Designing an antibody Fv against the KH-like domain of Der

The target is the KH-like domain of the GTPase Der from Prochlorococcus marinus subsp. pastoris.

Target sequence: RRVTTSVVNEVLKEALGWKSPPTKRSGKQGRLYYGTQVKNQPPTFTLFVNDPKLFGITYRRYIEKQIRLNLGFEGSPIILLWRGKQ

Starting Fv, with its heavy and light chains each numbered sequentially: VH: QVQLVQSGAEVKKPGASVKVSCKASGYIFAVFYINWMRQAPGQGLEWMGWIDPLYGTTKYADKFQGRVTFTLDTSISTAYMELSRLRSDDTAVYYCARLVGAYMLLYYWGQGTLVTVSS VL: DVVMTQSPLSLPVTLGQPASISCRSSQSLLASDGDTYLHWYLQKPGQSPQLLIYKVSNRASGVPDRFSGSGSGTDFTLKISRVEAEDVGVYYCMQGRGFTFTFGQGTKLEIK

Every structure and binding outcome here is a computer prediction, and none has been measured.

1. What does heavy Val100Ile do in CDR-H3, where the valine rests against target Glu14 and Trp18? It is predicted to impair binding greatly, so the starting design remains the baseline. Isoleucine keeps the contact with target Trp18 but loses Glu14, while heavy Tyr103 gains contact with the tryptophan. The site may be too snug to take a larger side chain without disturbing the loop.

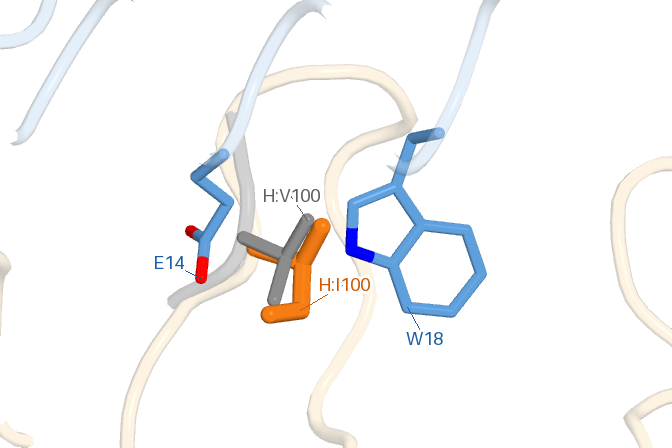
Heavy Val100Ile beside target Glu14 and Trp18, with the old side chain gray, the new one orange and target residues blue. Only one of the repeated predictions is pictured each time, with dashes for its possible hydrogen bonds; the text follows the consensus of the predictions, so the two can differ.

2. Heavy Tyr103 in CDR-H3 grazes target Trp18 and Lys19, and light Tyr37 in CDR-L1 hydrogen-bonds to target Lys65. How do heavy Tyr103Pro and light Tyr37Phe fare together? The pair scores below the baseline and is dropped. Proline lies against target Trp18, but heavy Met104 and Leu105 lose their packing, and phenylalanine has no hydroxyl to offer the lysine. Either a reshaped loop or the missing bond could be responsible.

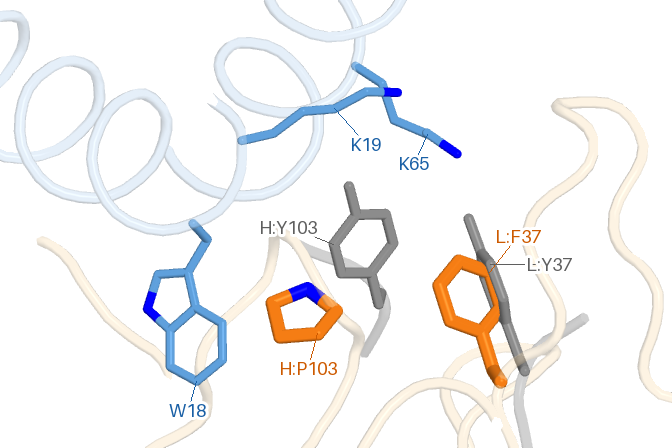
Heavy Tyr103Pro and light Tyr37Phe with target Trp18, Lys19 and Lys65.

3. What follows from heavy Leu99Lys, at a CDR-H3 position that only brushes target Glu14 and Leu69? Predicted binding is about the same, and leucine stays. The lysine hydrogen-bonds to target Asn70, and the heavy Gly101 backbone bonds to target Glu14 and Asn70. Heavy Phe32, Tyr33 and Val100 each give up some packing, which may cancel the polar gains.

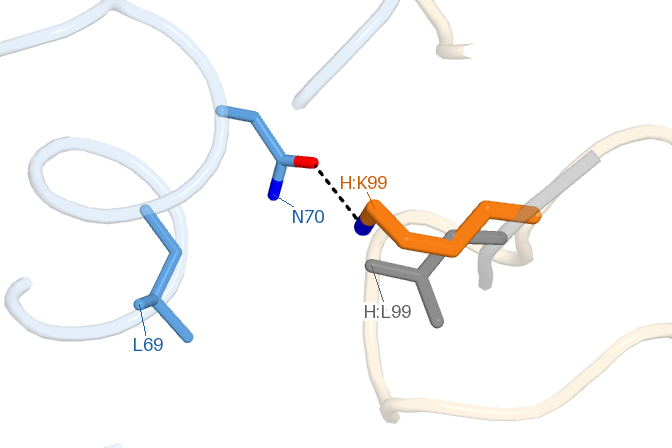
Heavy Leu99Lys near target Leu69 and Asn70.

4. Heavy Tyr33 in CDR-H1 lies against target Leu69 and bonds to its backbone. In CDR-H3, heavy Gly101 skims target Glu14, Gln66, Leu69 and Asn70, and heavy Tyr107 contacts target Trp18. What comes of heavy Tyr33Arg, Gly101Thr and Tyr107Leu? The set scores about level with the baseline and is not kept. Arginine forms a salt bridge with target Glu74, threonine hydrogen-bonds to target Gln66 and Asn70, and leucine still meets the tryptophan. Losing the aromatic rings might offset the new bonds.

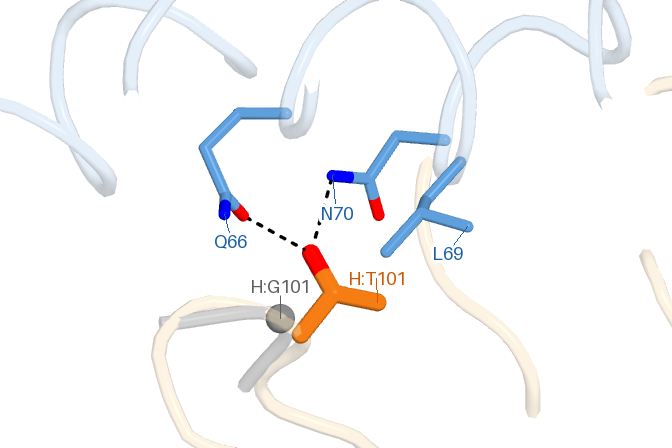
Heavy Gly101Thr among target Gln66, Leu69 and Asn70.

5. Heavy Ile28 in CDR-H1 covers target Ser6, Val7 and Glu10, with a backbone hydrogen bond to the glutamate, while light Asp33 in CDR-L1 pairs with target Lys65. What happens with heavy Ile28Tyr and light Asp33Glu? The variant is expected to be a much weaker binder and is discarded. The salt bridge survives, but the backbone bond and the target Ser6 contact go, and heavy Val31 and Phe32 leave target Glu10. The bulky ring may displace CDR-H1, though the longer acid could also contribute.

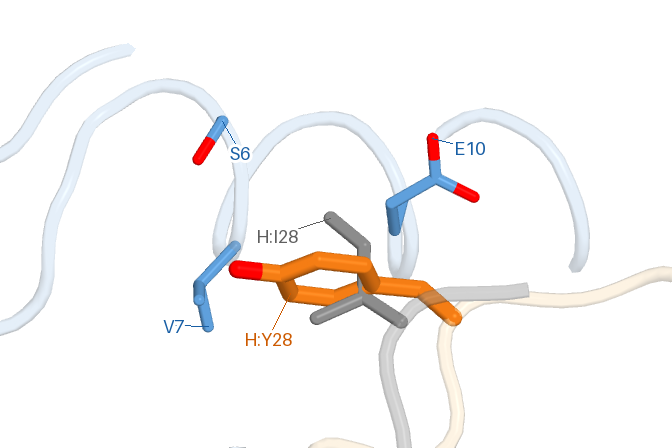
Heavy Ile28Tyr beside target Ser6, Val7 and Glu10.

6. Heavy Tyr33 and, in CDR-L3, light Phe99 both touch target Leu69. How does heavy Tyr33Arg with light Phe99Tyr compare? Expected affinity hardly moves, so the baseline stands. Both new side chains turn to target Glu74, arginine through a salt bridge and tyrosine through packing. This looks like an even exchange of a hydrophobic partner for a charged one.

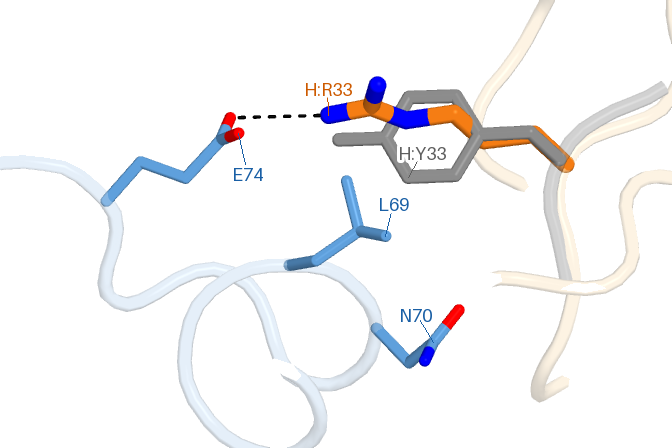
Heavy Tyr33Arg with target Leu69, Asn70 and Glu74.

7. Heavy Thr58 in CDR-H2 has no lasting target contact. Heavy Ala102 in CDR-H3 touches target Trp18 and Tyr62 and bonds through its backbone to target Gln66, while light Phe99 meets target Leu69. What do heavy Thr58Pro, heavy Ala102Pro and light Phe99Tyr do? They leave predicted binding essentially unchanged and are set aside. Heavy Pro102, which lacks an amide hydrogen, packs against the glutamine without the bond, and light Tyr99 hydrogen-bonds to target Glu74. These effects plausibly balance.

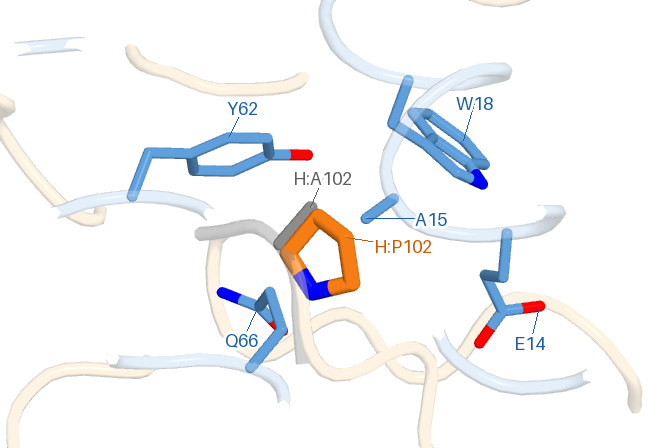
Heavy Ala102Pro among target Trp18, Tyr62 and Gln66.

8. What if heavy Tyr107Ile and light Asp33Gln replace a ring on target Trp18 and a salt bridge to target Lys65? They are expected to reduce affinity sharply and are rejected. The complex cannot be modelled reliably, so no new contacts can be read. Removing aromatic surface and a complementary charge together is a possible cause.

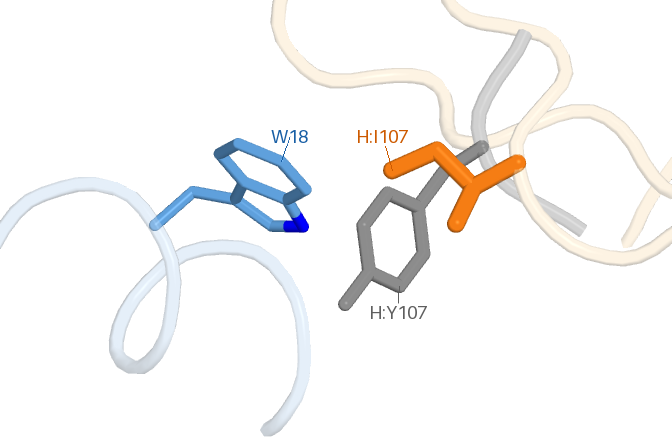
Heavy Tyr107Ile with target Trp18.

9. Heavy Ile28 spans target Ser6, Val7 and Glu10, heavy Tyr33 holds target Leu69, and heavy Thr58 makes no stable contact. Where do heavy Ile28Thr, Tyr33Arg and Thr58Pro leave the design? It scores below the baseline, which is retained. Arginine bonds to the target Leu69 backbone and pairs with target Glu74, but heavy Thr28 keeps only its packing against target Glu10. Since the other changes have appeared in neutral combinations, the smaller side chain at heavy 28 is the likeliest cause.

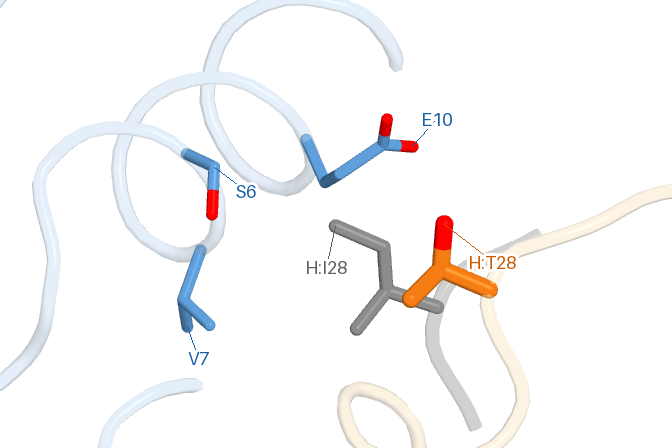
Heavy Ile28Thr near target Ser6, Val7 and Glu10.

10. Heavy Tyr27 in CDR-H1 grazes target Glu10, heavy Ile28 sits on the same helix, and light Tyr54 in the framework contacts target Trp18. What results from heavy Tyr27Ser, heavy Ile28Gln and light Tyr54Leu? The variant scores on a par with the baseline and is not adopted. Serine makes no lasting contact and leucine scarcely reaches the tryptophan, but glutamine hydrogen-bonds to target Ser6 while lying against Glu10. Its long polar side chain may make up for the losses.

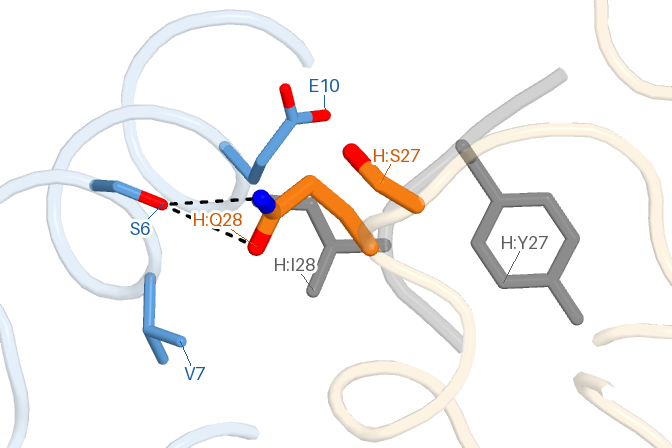
Heavy Ile28Gln and Tyr27Ser with target Ser6, Val7 and Glu10.

11. Heavy Phe32 in CDR-H1 nestles among target Glu10, Val11, Glu14 and Asn70. Heavy Tyr55 in CDR-H2 touches target Arg1, Leu71 and Gly72 and bonds to the Leu71 backbone, while heavy Leu99 makes only glancing contact. How do heavy Phe32Tyr, Tyr55Glu and Leu99Val perform? They are predicted to impair binding severely, and none is kept. No trustworthy structure emerges to explain why. A hydroxyl forced into the phenylalanine's close surroundings is one possibility among several.

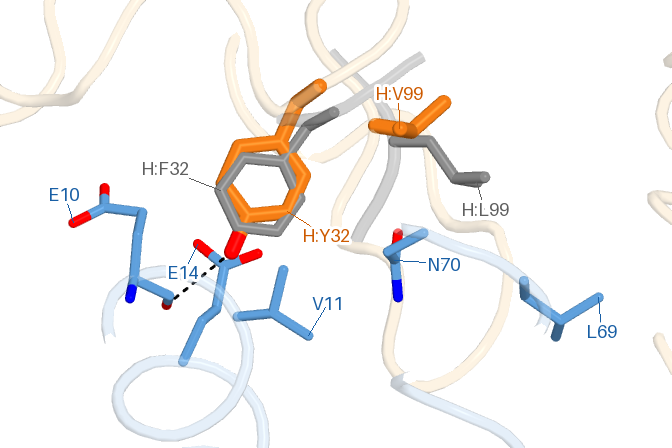
Heavy Phe32Tyr and Leu99Val with target Glu10, Val11, Glu14, Leu69 and Asn70.

12. What does heavy Gly101Thr do alone, given that glycine only skims target Glu14, Gln66, Leu69 and Asn70? It is predicted to improve binding and becomes part of the baseline. Threonine hydrogen-bonds to target Gln66 and Asn70 and packs against Leu69 and Asn70. Its hydroxyl and methyl groups appear to suit a partly polar, partly hydrophobic space that glycine leaves empty. This suggests that its companions in trial 4 mask a benefit.

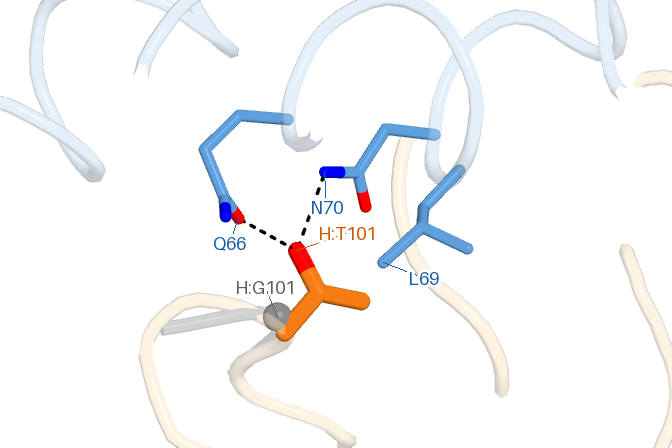
Heavy Gly101Thr beside target Gln66, Leu69 and Asn70.

13. Heavy Phe32 now contacts target Glu10, Glu14 and Asn70, and heavy Thr101 engages target Gln66, Leu69 and Asn70. What is the effect of heavy Phe32Leu with Thr101Ser? The pair is expected to reduce affinity and is dropped. Serine preserves the hydrogen bonds but no longer packs against target Asn70, and leucine loses both glutamates. Smaller side chains probably fill this region less well, although their separate costs are unknown.

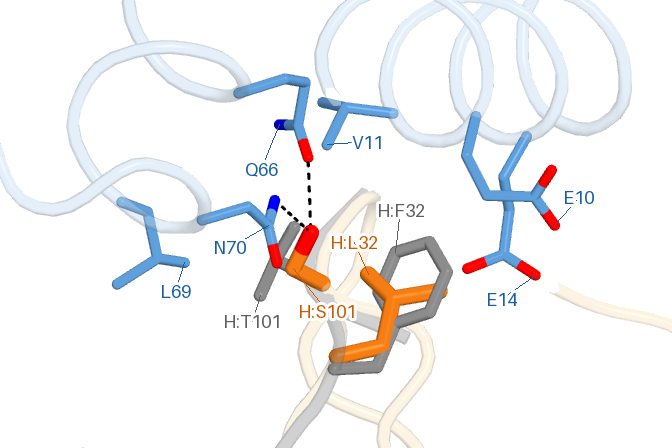
Heavy Thr101Ser and Phe32Leu with target Glu10, Glu14, Gln66, Leu69 and Asn70.

14. Heavy Tyr55 lies against target Arg1 and Leu71, and heavy Val100 against target Glu14 and Trp18. What happens with heavy Tyr55Ser and Val100Tyr? The design scores far below the baseline and is discarded. Serine loses touch with the target, while the new tyrosine reaches target Gln66 and the Fv shifts, loosening CDR-H1 from target Glu10. Together with trial 1, this points to excess bulk at heavy 100.

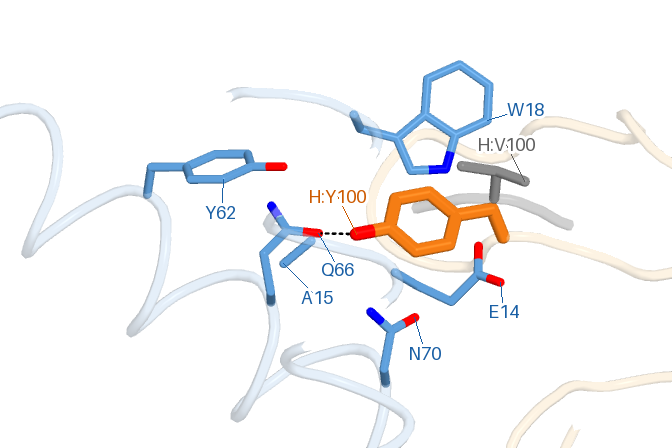
Heavy Val100Tyr among target Glu14, Trp18 and Gln66.

15. Heavy Tyr33 now only brushes target Leu69, and light Ala31 in CDR-L1 has no stable partner. What do heavy Tyr33Arg and light Ala31Asp bring? They are expected to enhance affinity, and both enter the baseline. Arginine forms a salt bridge with target Glu74, and aspartate forms one with target Lys65. Matching these charges from underused positions probably sacrifices little, though the gain cannot be assigned to either change alone.

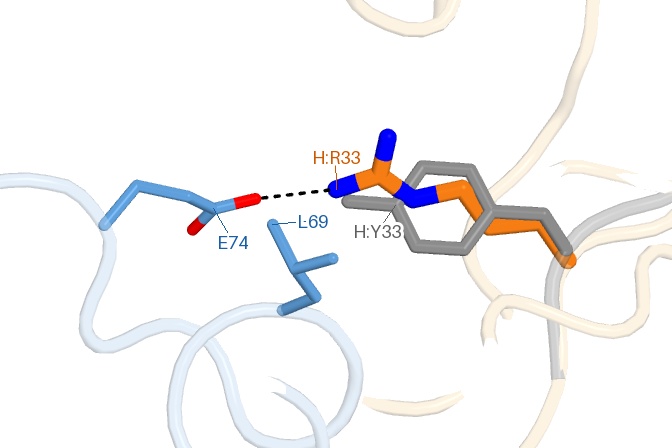
Heavy Tyr33Arg near target Leu69 and Glu74.

16. Heavy Asp52 in CDR-H2 makes no lasting contact, heavy Tyr103 now rests on target Trp18, and light Tyr37 bonds to target Lys65. How do heavy Asp52Leu, heavy Tyr103Pro and light Tyr37Phe fare? The variant is expected to be a slightly stronger binder and becomes the baseline. Leucine grazes target Asn70, proline stays on the tryptophan, and phenylalanine releases the lysine. Heavy Arg33 gains a bond to the target Leu69 backbone and heavy Leu54 reaches target Val7, while heavy Thr101 loses its bond to target Gln66. The contrast with trial 2 may reflect the added leucine or the changes adopted since.

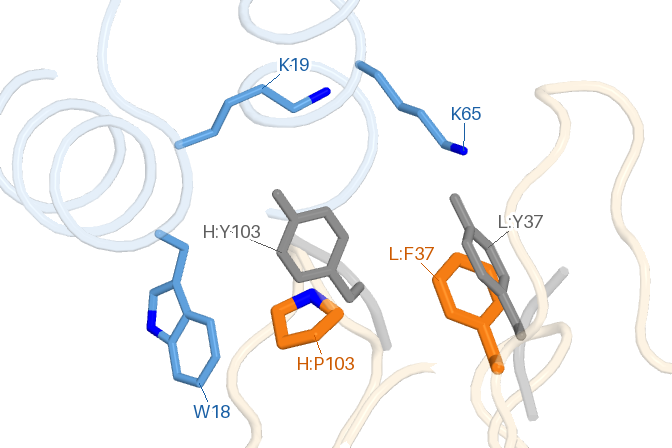
Heavy Tyr103Pro and light Tyr37Phe beside target Trp18, Lys19 and Lys65.

17. Light Phe37 has no steady partner on the target, so what does restoring its hydroxyl with light Phe37Tyr do? Predicted binding stays about the same, and phenylalanine remains. The tyrosine only just reaches target Lys65, perhaps because light Asp31 and Asp33 already engage it. The small gain in trial 16 therefore more likely comes from the heavy chain changes.

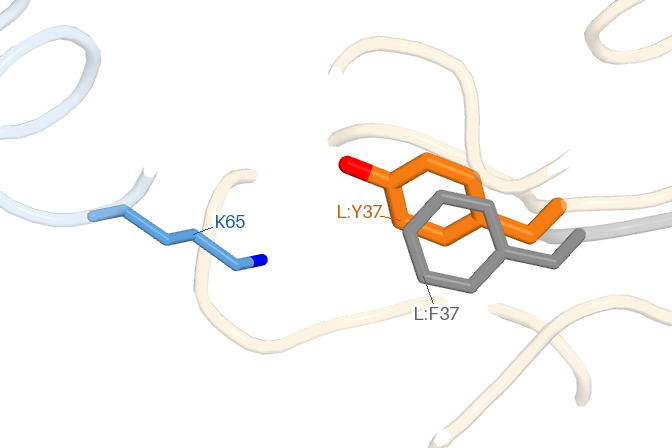
Light Phe37Tyr with target Lys65.

18. Heavy Val31 in CDR-H1 sits on target Val7 and Glu10, and light Tyr54 flanks target Trp18. What follows from heavy Val31Leu and light Tyr54Val? They are predicted to impair binding greatly and are not kept. The new valine still touches the tryptophan, but leucine trades target Val7 for Val11, and heavy Ile28, Phe32 and Arg33 all lose interactions. A displaced CDR-H1 seems the likelier cause, since trial 10 tolerates losing the light Tyr54 ring.

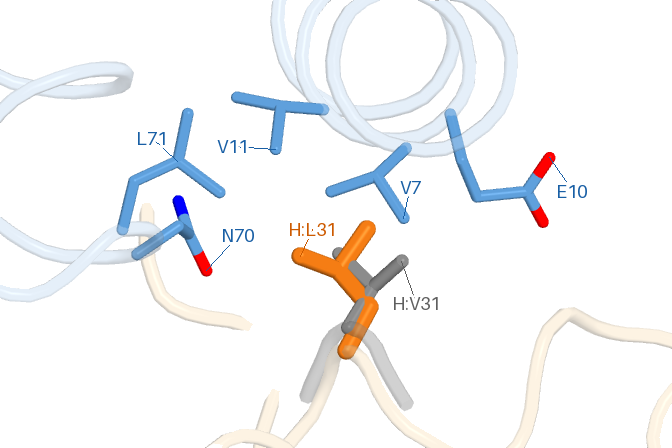
Heavy Val31Leu among target Val7, Glu10 and Val11.

19. What does heavy Tyr55Ala do, where the tyrosine contacts target Arg1 and Leu71 and bonds to the latter's backbone? It scores about level with the baseline, which keeps its tyrosine. Alanine merely brushes target Gly72. Heavy Ile28 regains target Val7, but other contacts lapse, including the salt bridge from light Asp31. The contacts do not readily explain the tie, which suggests that this ring contributes less than it appears to.

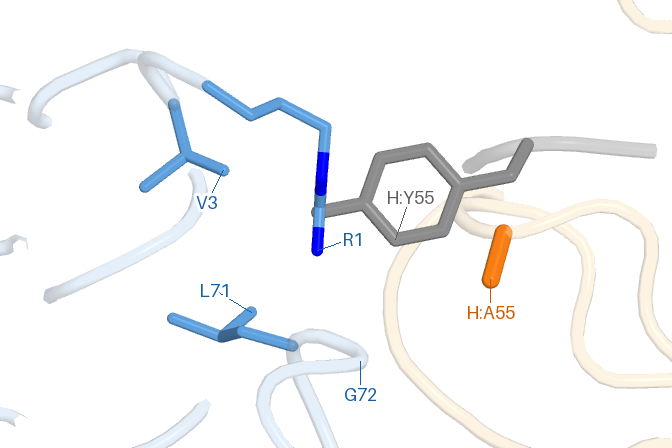
Heavy Tyr55Ala near target Arg1, Val3, Leu71 and Gly72.

The best design overall is that of trial 16, which scores far above the start and has a confidently predicted interface. It carries heavy Tyr33Arg, Asp52Leu, Gly101Thr and Tyr103Pro, with light Ala31Asp and Tyr37Phe.

Final sequence: VH: QVQLVQSGAEVKKPGASVKVSCKASGYIFAVFRINWMRQAPGQGLEWMGWILPLYGTTKYADKFQGRVTFTLDTSISTAYMELSRLRSDDTAVYYCARLVTAPMLLYYWGQGTLVTVSS VL: DVVMTQSPLSLPVTLGQPASISCRSSQSLLDSDGDTFLHWYLQKPGQSPQLLIYKVSNRASGVPDRFSGSGSGTDFTLKISRVEAEDVGVYYCMQGRGFTFTFGQGTKLEIK

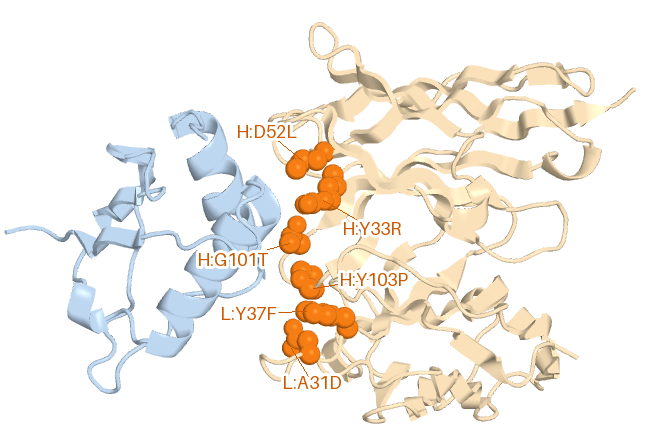
The whole final complex, with the target pale blue, the binder pale orange and side chains that differ from the start as orange spheres.

Against this target, the predictions favor a close-fitting center flanked by complementary charges. The clearest preference is for threonine at heavy 101, which packs against target Leu69 and hydrogen-bonds to Asn70. Around it, they favor arginines at heavy 33 and 98 facing target Glu74 and Glu14, and aspartates at light 31 and 33 facing target Lys65. Target Trp18 is best surrounded by compact nonpolar residues (heavy Val100, Ala102 and Pro103), with heavy Tyr107 and light Tyr54 alongside. The target helix bearing Ser6, Val7 and Glu10 suits the hydrophobic run of heavy Ile28, Val31 and Phe32.

The predictions argue against enlarging heavy Val100. On the less direct evidence of combined changes, they also disfavor enlarging heavy Val31, replacing heavy Phe32 or light Asp33, and placing tyrosine or threonine at heavy 28. There is more freedom at heavy 55, which tolerates alanine, and at light 37, which takes phenylalanine or tyrosine in the final setting. Predicted gains come mostly from giving underused positions a suitable partner while leaving the existing close packing in place.